Designing a minibinder against a bacterial Swt1-like HEPN domain

A charged protein surface poses a chemical problem: its side chains are already well solvated, and a binder must repay the cost of displacing that water. The site studied here, on a bacterial Swt1-like HEPN domain-containing protein, was largely helical and mixed lysines, arginines and acids with a few nonpolar side chains.

Target sequence: MPSVSDFRTYAFDRARVEAAGRIIGSRVYWKLYAIENLLRVLVHSVLTAQAGANWWNVAVDPKLRQRVADRMKEYTSHPWHSTPGKHDVYYTFLSDLSKIITANSHLFKPIIPDIDQWVARIEQVRLPRNIVGHMNWPSTTDRQRIDVCHADLQQLVQQVASQGVPLSVP

Starting binder, 74 residues: MSEDEDDREFELDVMKRMTRSWFEKRVAAGEPATEEDYRAFMNREVIGFDHYPPEVRAELEAFFRELREEHRRR

Here is the predicted structure of the unmutated complex.
Amino acid sequence: MPSVSDFRTYAFDRARVEAAGRIIGSRVYWKLYAIENLLRVLVHSVLTAQAGANWWNVAVDPKLRQRVADRMKEYTSHPWHSTPGKHDVYYTFLSDLSKIITANSHLFKPIIPDIDQWVARIEQVRLPRNIVGHMNWPSTTDRQRIDVCHADLQQLVQQVASQGVPLSVP
Amino acid sequence: MSEDEDDREFELDVMKRMTRSWFEKRVAAGEPATEEDYRAFMNREVIGFDHYPPEVRAELEAFFRELREEHRRR
């Protein structure tokens, strides 16, 4: 359902475009930022505990590793710009994280017995994240999916921490 | 296989993994796992599930029926 904040439903007005951007930034984008980066921390922390510090090279599918390496080429070709981060995981998309978890579910299950349900929850956010990530207006249902996933992930982080798994920044 | 086809197959696989996990938990708890129970679970867990393509919903229900049949044979 369109909202009064979606500039596309009105005649052109530069102020509406800018206002829409502020609303997405303040109400939606920060939750997506949290979801994806909390998931990076969880994947890094669990796989470090279960597969060691070199988990990227031993637990991640070679085709996925190659896709990330290809993305890294843009930044290595333009060293006067900053990079997404020092760890390969900062070059992953949300969909890559879901695939890494699913391929290694046997390593996640001792810590997160219902990991398959969690991946299903995260997968519901993939397309909403792409809409916002490409600077487009998310639907009410998309926002609801993001809100729910964000709230759920807060609980998952607490659950993993309570089991004594060190949560570390990659 | 293209990245789009991989993503479609992955999304469906994820839903099937969730279905299996839910079913196995219900069985372990001695709780009923009827088709009505499954539909209620999916409508609760998947926002907008009733707007998914009917063929996708049918494939997931067929997968659920297979899980029940496999369990019944044990």

All structures and outcomes were computational predictions, and none came from an assay.

Initially, the binder's first helix lay across the target, with E3 and D7 meeting basic residues and F10, V14 and M18 providing packing. Binder E45, in the second helix, and I47, in the following loop, reached toward target Q124. Every mutation was made in the binder, and each mutant was built from and compared with the reference, the best design up to that point.

1. Predicted binding after E to A at position 36 remained comparable. Neither side chain at this second-helix position made steady contact with the target. Some contacts shifted elsewhere, but the starting design remained the reference.

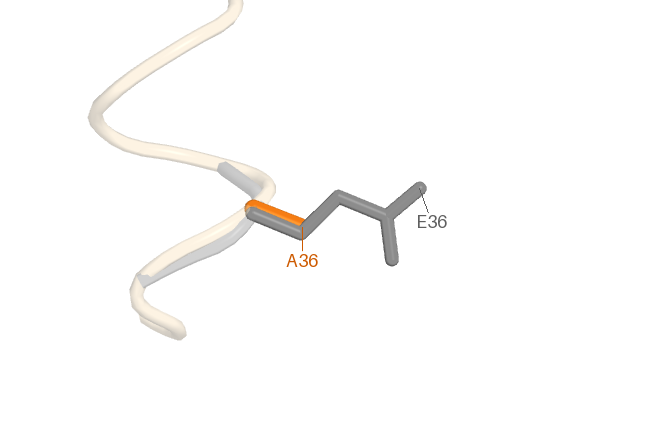
E to A at position 36, with the old side chain gray and the new orange; target residues, blue in these close-ups, are too distant to appear here. The close-ups each come from a single predicted structure, whose polar contacts are dashed; some don't hold up in repeat predictions, and the text doesn't count them.

2. The mutant with M to F at position 15 was a better predicted binder than the reference. Methionine had made no steady contact from this first-helix position, whereas phenylalanine packed against target A120 and Q124. A rigid, flat ring probably suited the surface left open by the small alanine. The mutation was carried forward.

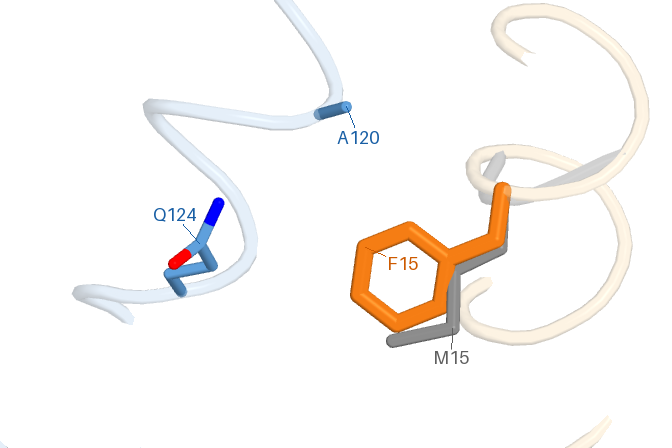
M to F at position 15, with target A120 and Q124.

3. E to V at position 11, D to W at 13 and M to Q at 18 together sent predicted binding far down. The model could not place this mutant reliably, so its contacts were unknown. In the reference, E11 had paired with target R126, D13 had grazed T102, and M18 had packed on target Q117 and A120. Lost packing or the bulky tryptophan could have contributed, and all three mutations were discarded.

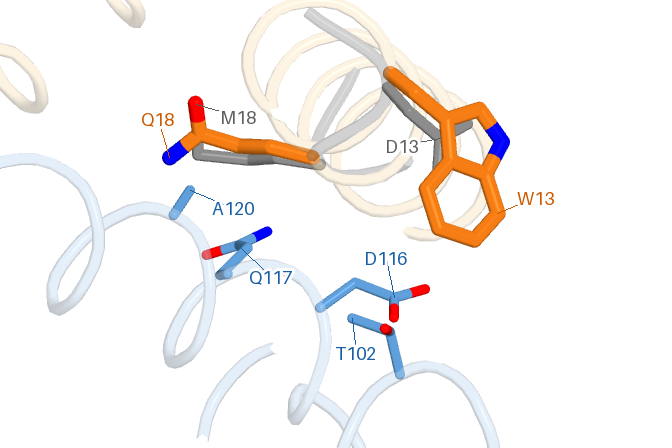
M to Q at position 18 and D to W at 13, with target T102, D116, Q117 and A120.

4. With D to E at position 6 and T to I at 19, the modelled grip was tighter. D6 had lacked a steady partner, but E6 formed salt bridges with target K63 and R67, plausibly because an extra methylene extended its reach. Position 19 stayed out of contact. Both mutations entered the reference, though neither was tested alone.

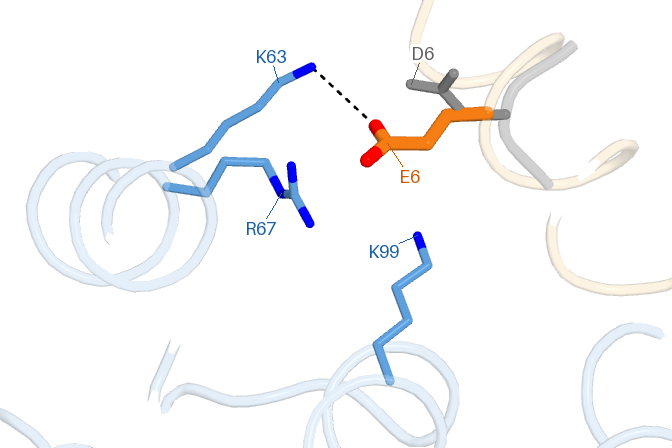
D to E at position 6, with target K63, R67 and K99.

5. Introducing F to L at position 10 and E to H at 45 lowered predicted binding sharply. F10 had rested against target S98, K99 and T102, while leucine only brushed E123. H45 kept the backbone hydrogen bond to target Q124 but lost the hydrogen bond to Q117. Either loss could have mattered, and the reference stood.

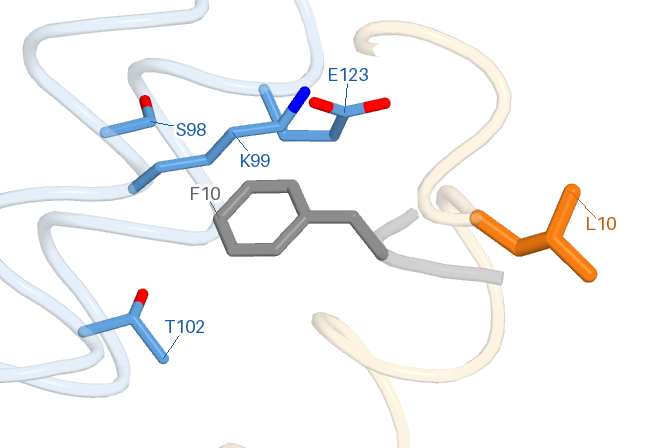
F to L at position 10, with target S98, K99, T102 and E123.

6. Computed binding after I to R at position 47 deteriorated. Arginine preserved this loop's backbone hydrogen bonds to target Q124 and R145 and still packed on Q144 and R145, but it exchanged target V148 for T141. The nonpolar contact with valine was probably worth more, so isoleucine stayed.

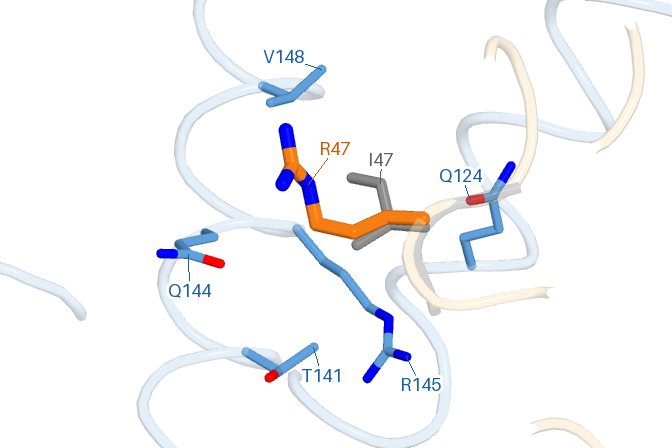
I to R at position 47, with target Q124, T141, Q144, R145 and V148.

7. The mutant with E to Q at position 11, D to L at 13 and H to E at 51 was predicted to bind better. E11 had bridged to target R126 while lying close to the like charge of target E123. Neutral glutamine gave up the bridge and hydrogen-bonded to E123, so relief of repulsion was a plausible explanation, though not an isolated one. Position 13 still only grazed target T102, and position 51 had no steady partner. All three were kept.

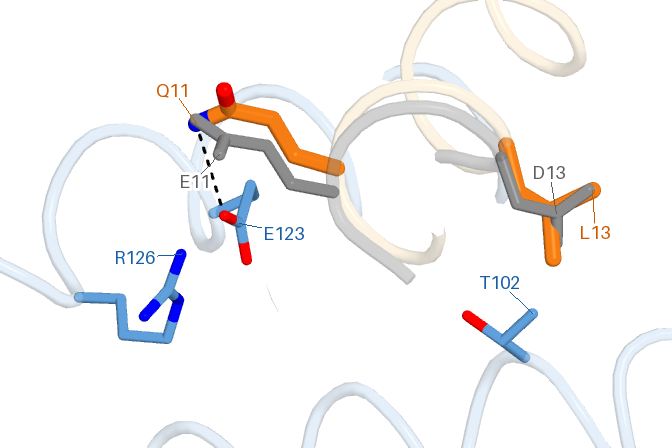
E to Q at position 11 and D to L at 13, with target T102, E123 and R126.

8. I to A at position 47, E to Y at 51 and P to S at 53 brought predicted binding down. Alanine lost the packing on target Q144, R145 and V148, along with the backbone hydrogen bond to R145. The other two loop positions stayed out of contact, which made position 47 the likeliest cause. The mutant was dropped.

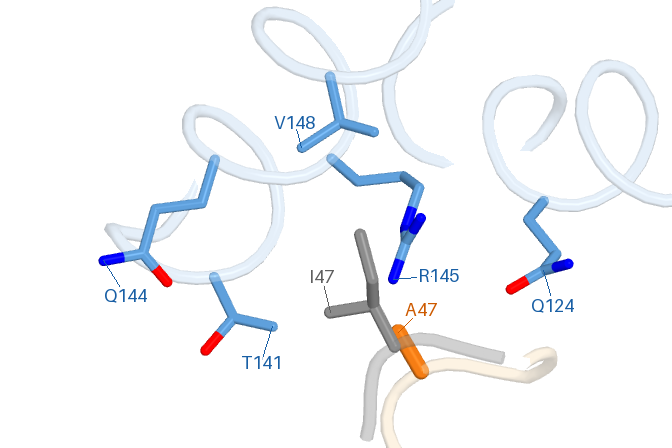
I to A at position 47, with target Q124, T141, Q144, R145 and V148.

9. With E to L at position 31, E to A at 36 and E to L at 61, the expected grip was about as tight as before. These positions, in a loop and the second and third helices, made no steady target contact before or after. Their charges seemed dispensable, and the reference was unchanged.

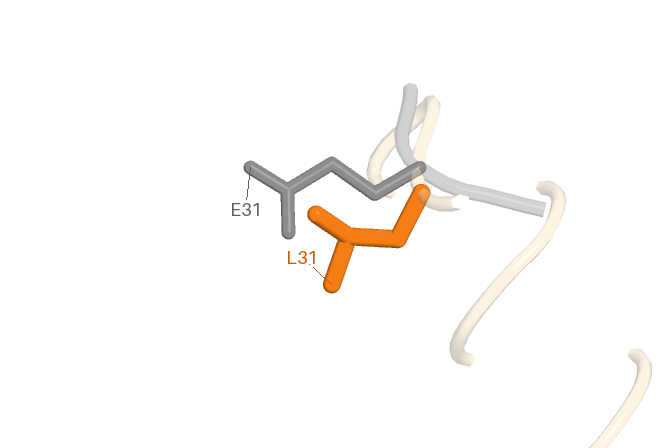
E to L at position 31, with no target residue near enough to draw.

10. Introducing E to L at position 31, E to D at 35 and E to Q at 66 left predicted binding essentially intact. Again, neither the old nor the new side chains engaged the target, and none of the mutations was adopted.

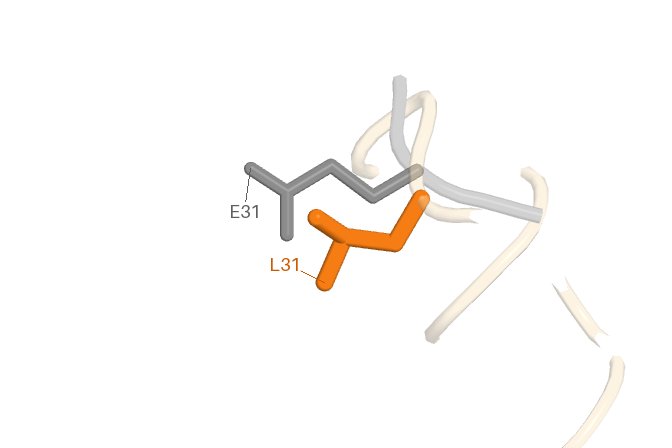
E to L at position 31, shown without target residues because none lies close.

11. Modelled binding after V to A at position 14, E to A at 36 and N to A at 43 remained similar. V14 had packed on target V119 and A120; alanine touched E123 instead, while binder F10 picked up V119, perhaps compensating. Positions 36 and 43 had no steady contacts. The reference was retained.

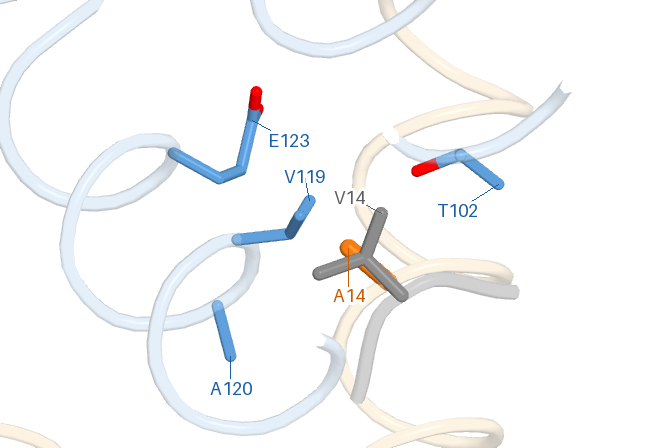
V to A at position 14, with target T102, V119, A120 and E123.

12. The mutant with V to A at position 14, E to D at 35 and P to S at 53 was a better predicted binder and became the reference. A14 only skimmed target D116, V119, A120 and E123, and positions 35 and 53 remained out of contact. Elsewhere, binder E3 gained a salt bridge to target R67, and binder E6 to K63 and R67. The helix may have settled differently, but each mutation had already appeared in a mutant that did not improve, so none earned individual credit.

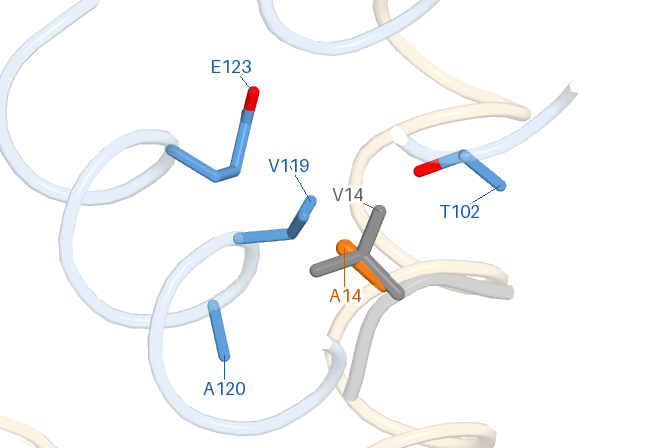
V to A at position 14, alongside target T102, V119, A120 and E123.

13. Q to E at position 11, F to K at 15 and R to T at 17 drove predicted binding steeply down. E11 regained target R126 but again faced the negative charge of E123, and K15 lost the ring's packing on target A120 and Q124. R17 had packed on target T102, hydrogen-bonded to S105 and formed a salt bridge with D116; the short threonine merely packed on D116. Blame could not be apportioned, and the mutant was rejected.

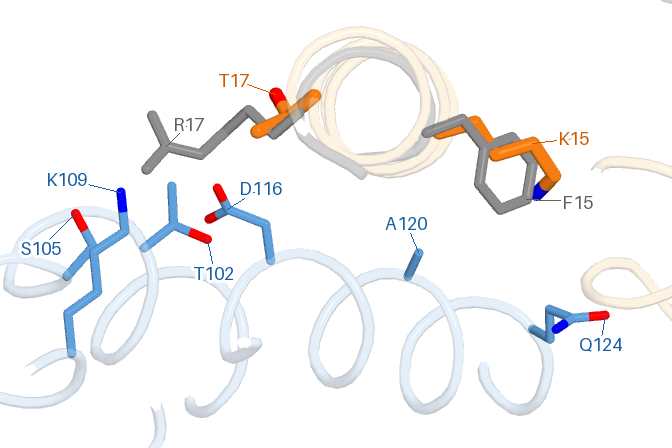
R to T at position 17 and F to K at 15, with target T102, S105, K109, D116, A120 and Q124.

14. With Q to D at position 11, R to M at 17 and I to A at 47, the predicted grip was far looser, and the reference stood. No trustworthy complex emerged. Chemically, the mutations returned an acid to the position facing target E123, removed the charge that paired with target D116, and shortened the side chain that covered target V148.

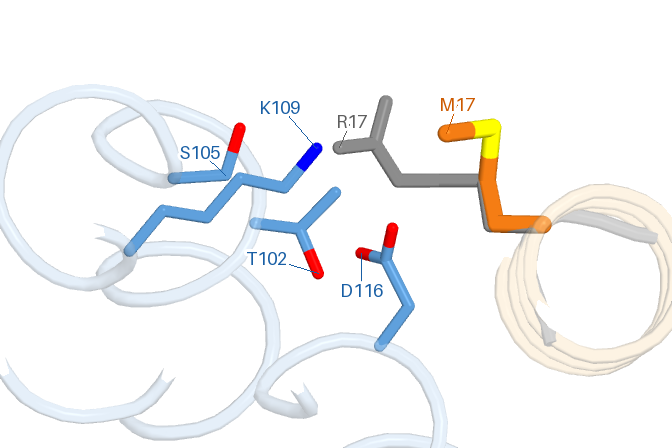
R to M at position 17, laid onto the reference's pose, with target T102, S105, K109 and D116.

15. Introducing E to S at position 3, F to I at 10 and E to D at 45 greatly lowered computed binding. S3 lost the salt bridges to target R67 and R71, and I10 made only glancing contacts where the ring had packed. D45 kept its backbone hydrogen bond but lost target Q117 and R121, presumably for lack of reach. These losses could not be separated, and nothing was kept.

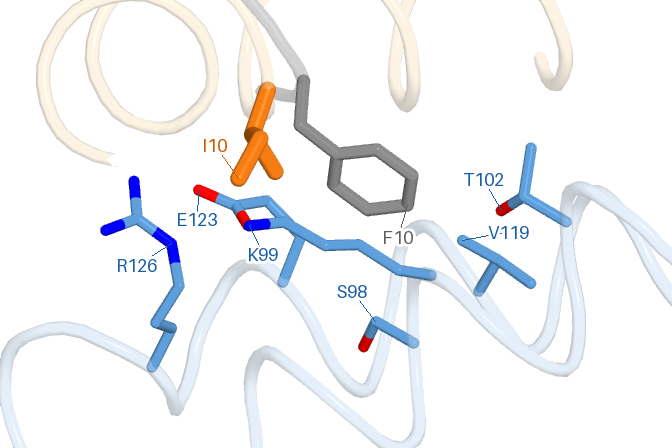
F to I at position 10, with target S98, K99, T102, V119, E123 and R126.

16. Predicted binding after F to A at position 10, Q to R at 11 and S to I at 21 deteriorated severely, and the mutant was set aside. Its placement was too uncertain to read contacts. Alanine removed the ring, arginine put a positive charge at a position near target R126 as well as E123, and isoleucine added bulk where serine had grazed target D116.

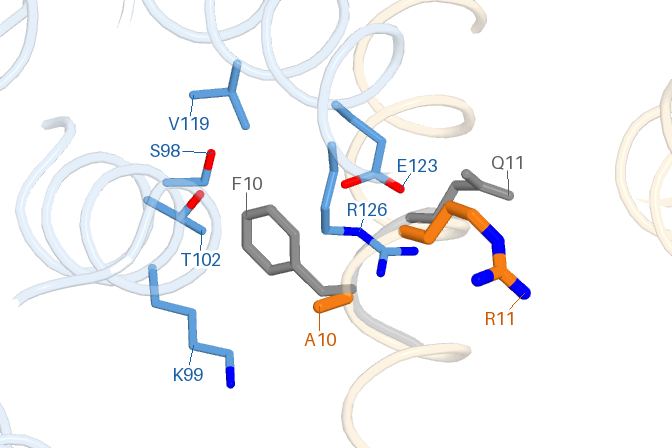
F to A at position 10 and Q to R at 11, with target S98, K99, T102, V119, E123 and R126.

17. The mutant with A to K at position 14 was a far worse predicted binder. Where alanine had made light contact, lysine packed on target V119 and formed a salt bridge with E123, but it also approached the like charge of target R126. Binder E3 lost its bridge to target R67, and binder E6 those to K63 and R67. Since alanine and valine had both been tolerated, length or charge was the probable difficulty: a new salt bridge did not guarantee a net gain. Alanine stayed.

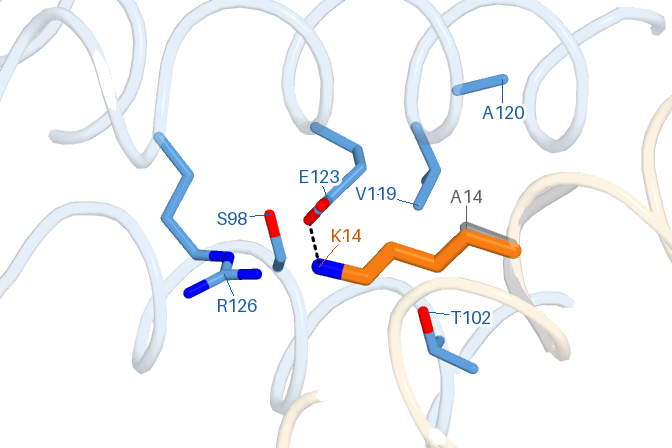
A to K at position 14, with target S98, T102, V119, A120, E123 and R126.

18. F to D at position 10, L to E at 13 and F to W at 15 sent predicted binding far down. D10 traded the ring's broad packing for a salt bridge with target K99, and E13 lost the light contact with T102. W15 held target A120 but not Q124. The ion pair apparently could not make up for the lost packing, and the mutant was discarded.

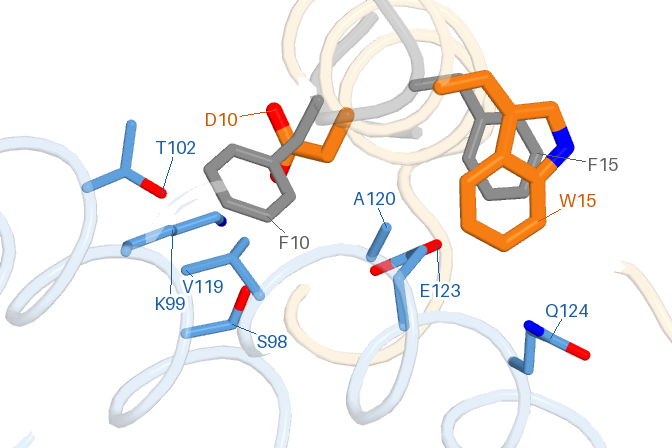
F to D at position 10 and F to W at 15, with target S98, K99, T102, V119, A120, E123 and Q124.

The best design overall was mutant 12, which had a confidently modelled interface and was predicted to bind far better than the start. It carried D to E at position 6, E to Q at 11, D to L at 13, V to A at 14, M to F at 15, T to I at 19, E to D at 35, H to E at 51 and P to S at 53.

Final binder: MSEDEEDREFQLLAFKRMIRSWFEKRVAAGEPATDEDYRAFMNREVIGFDEYSPEVRAELEAFFRELREEHRRR

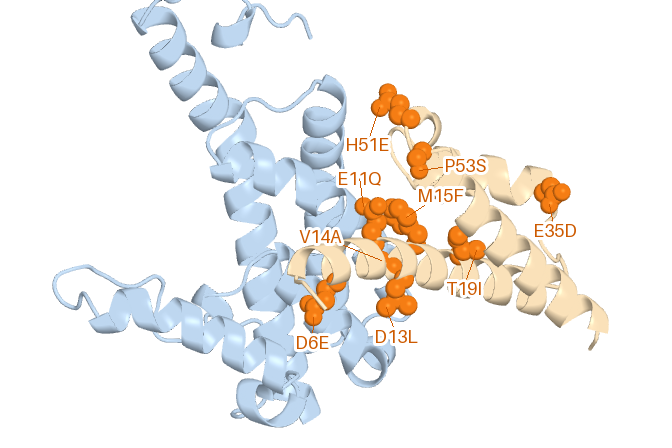
The whole final complex, with the target pale blue, the binder pale orange and side chains that differ from the start as orange spheres.

The predictions favored a first helix that began with acids: E3, E6 and D7 faced the target's K63, R67, R71, K99 and R126. Farther along, they favored phenylalanine at position 15, over target A120 and Q124, and at position 10, against target S98, K99, T102 and V119. Every mutant lacking F10 fared far worse, although each carried other mutations too. The preferred designs also had neutral glutamine at 11 beside target E123, a small nonpolar residue at 14, arginine at 17 for target D116, and methionine at 18 over target Q117 and A120.

Beyond that helix, the predictions favored glutamate at 45, reaching target Q117 and R121, and isoleucine at 47, packing on target Q144, R145 and V148. They disfavored lysine at 14, arginine at 47 and combinations that stripped away aromatic packing or shortened these contacting side chains, while mutants altered only away from the interface changed little.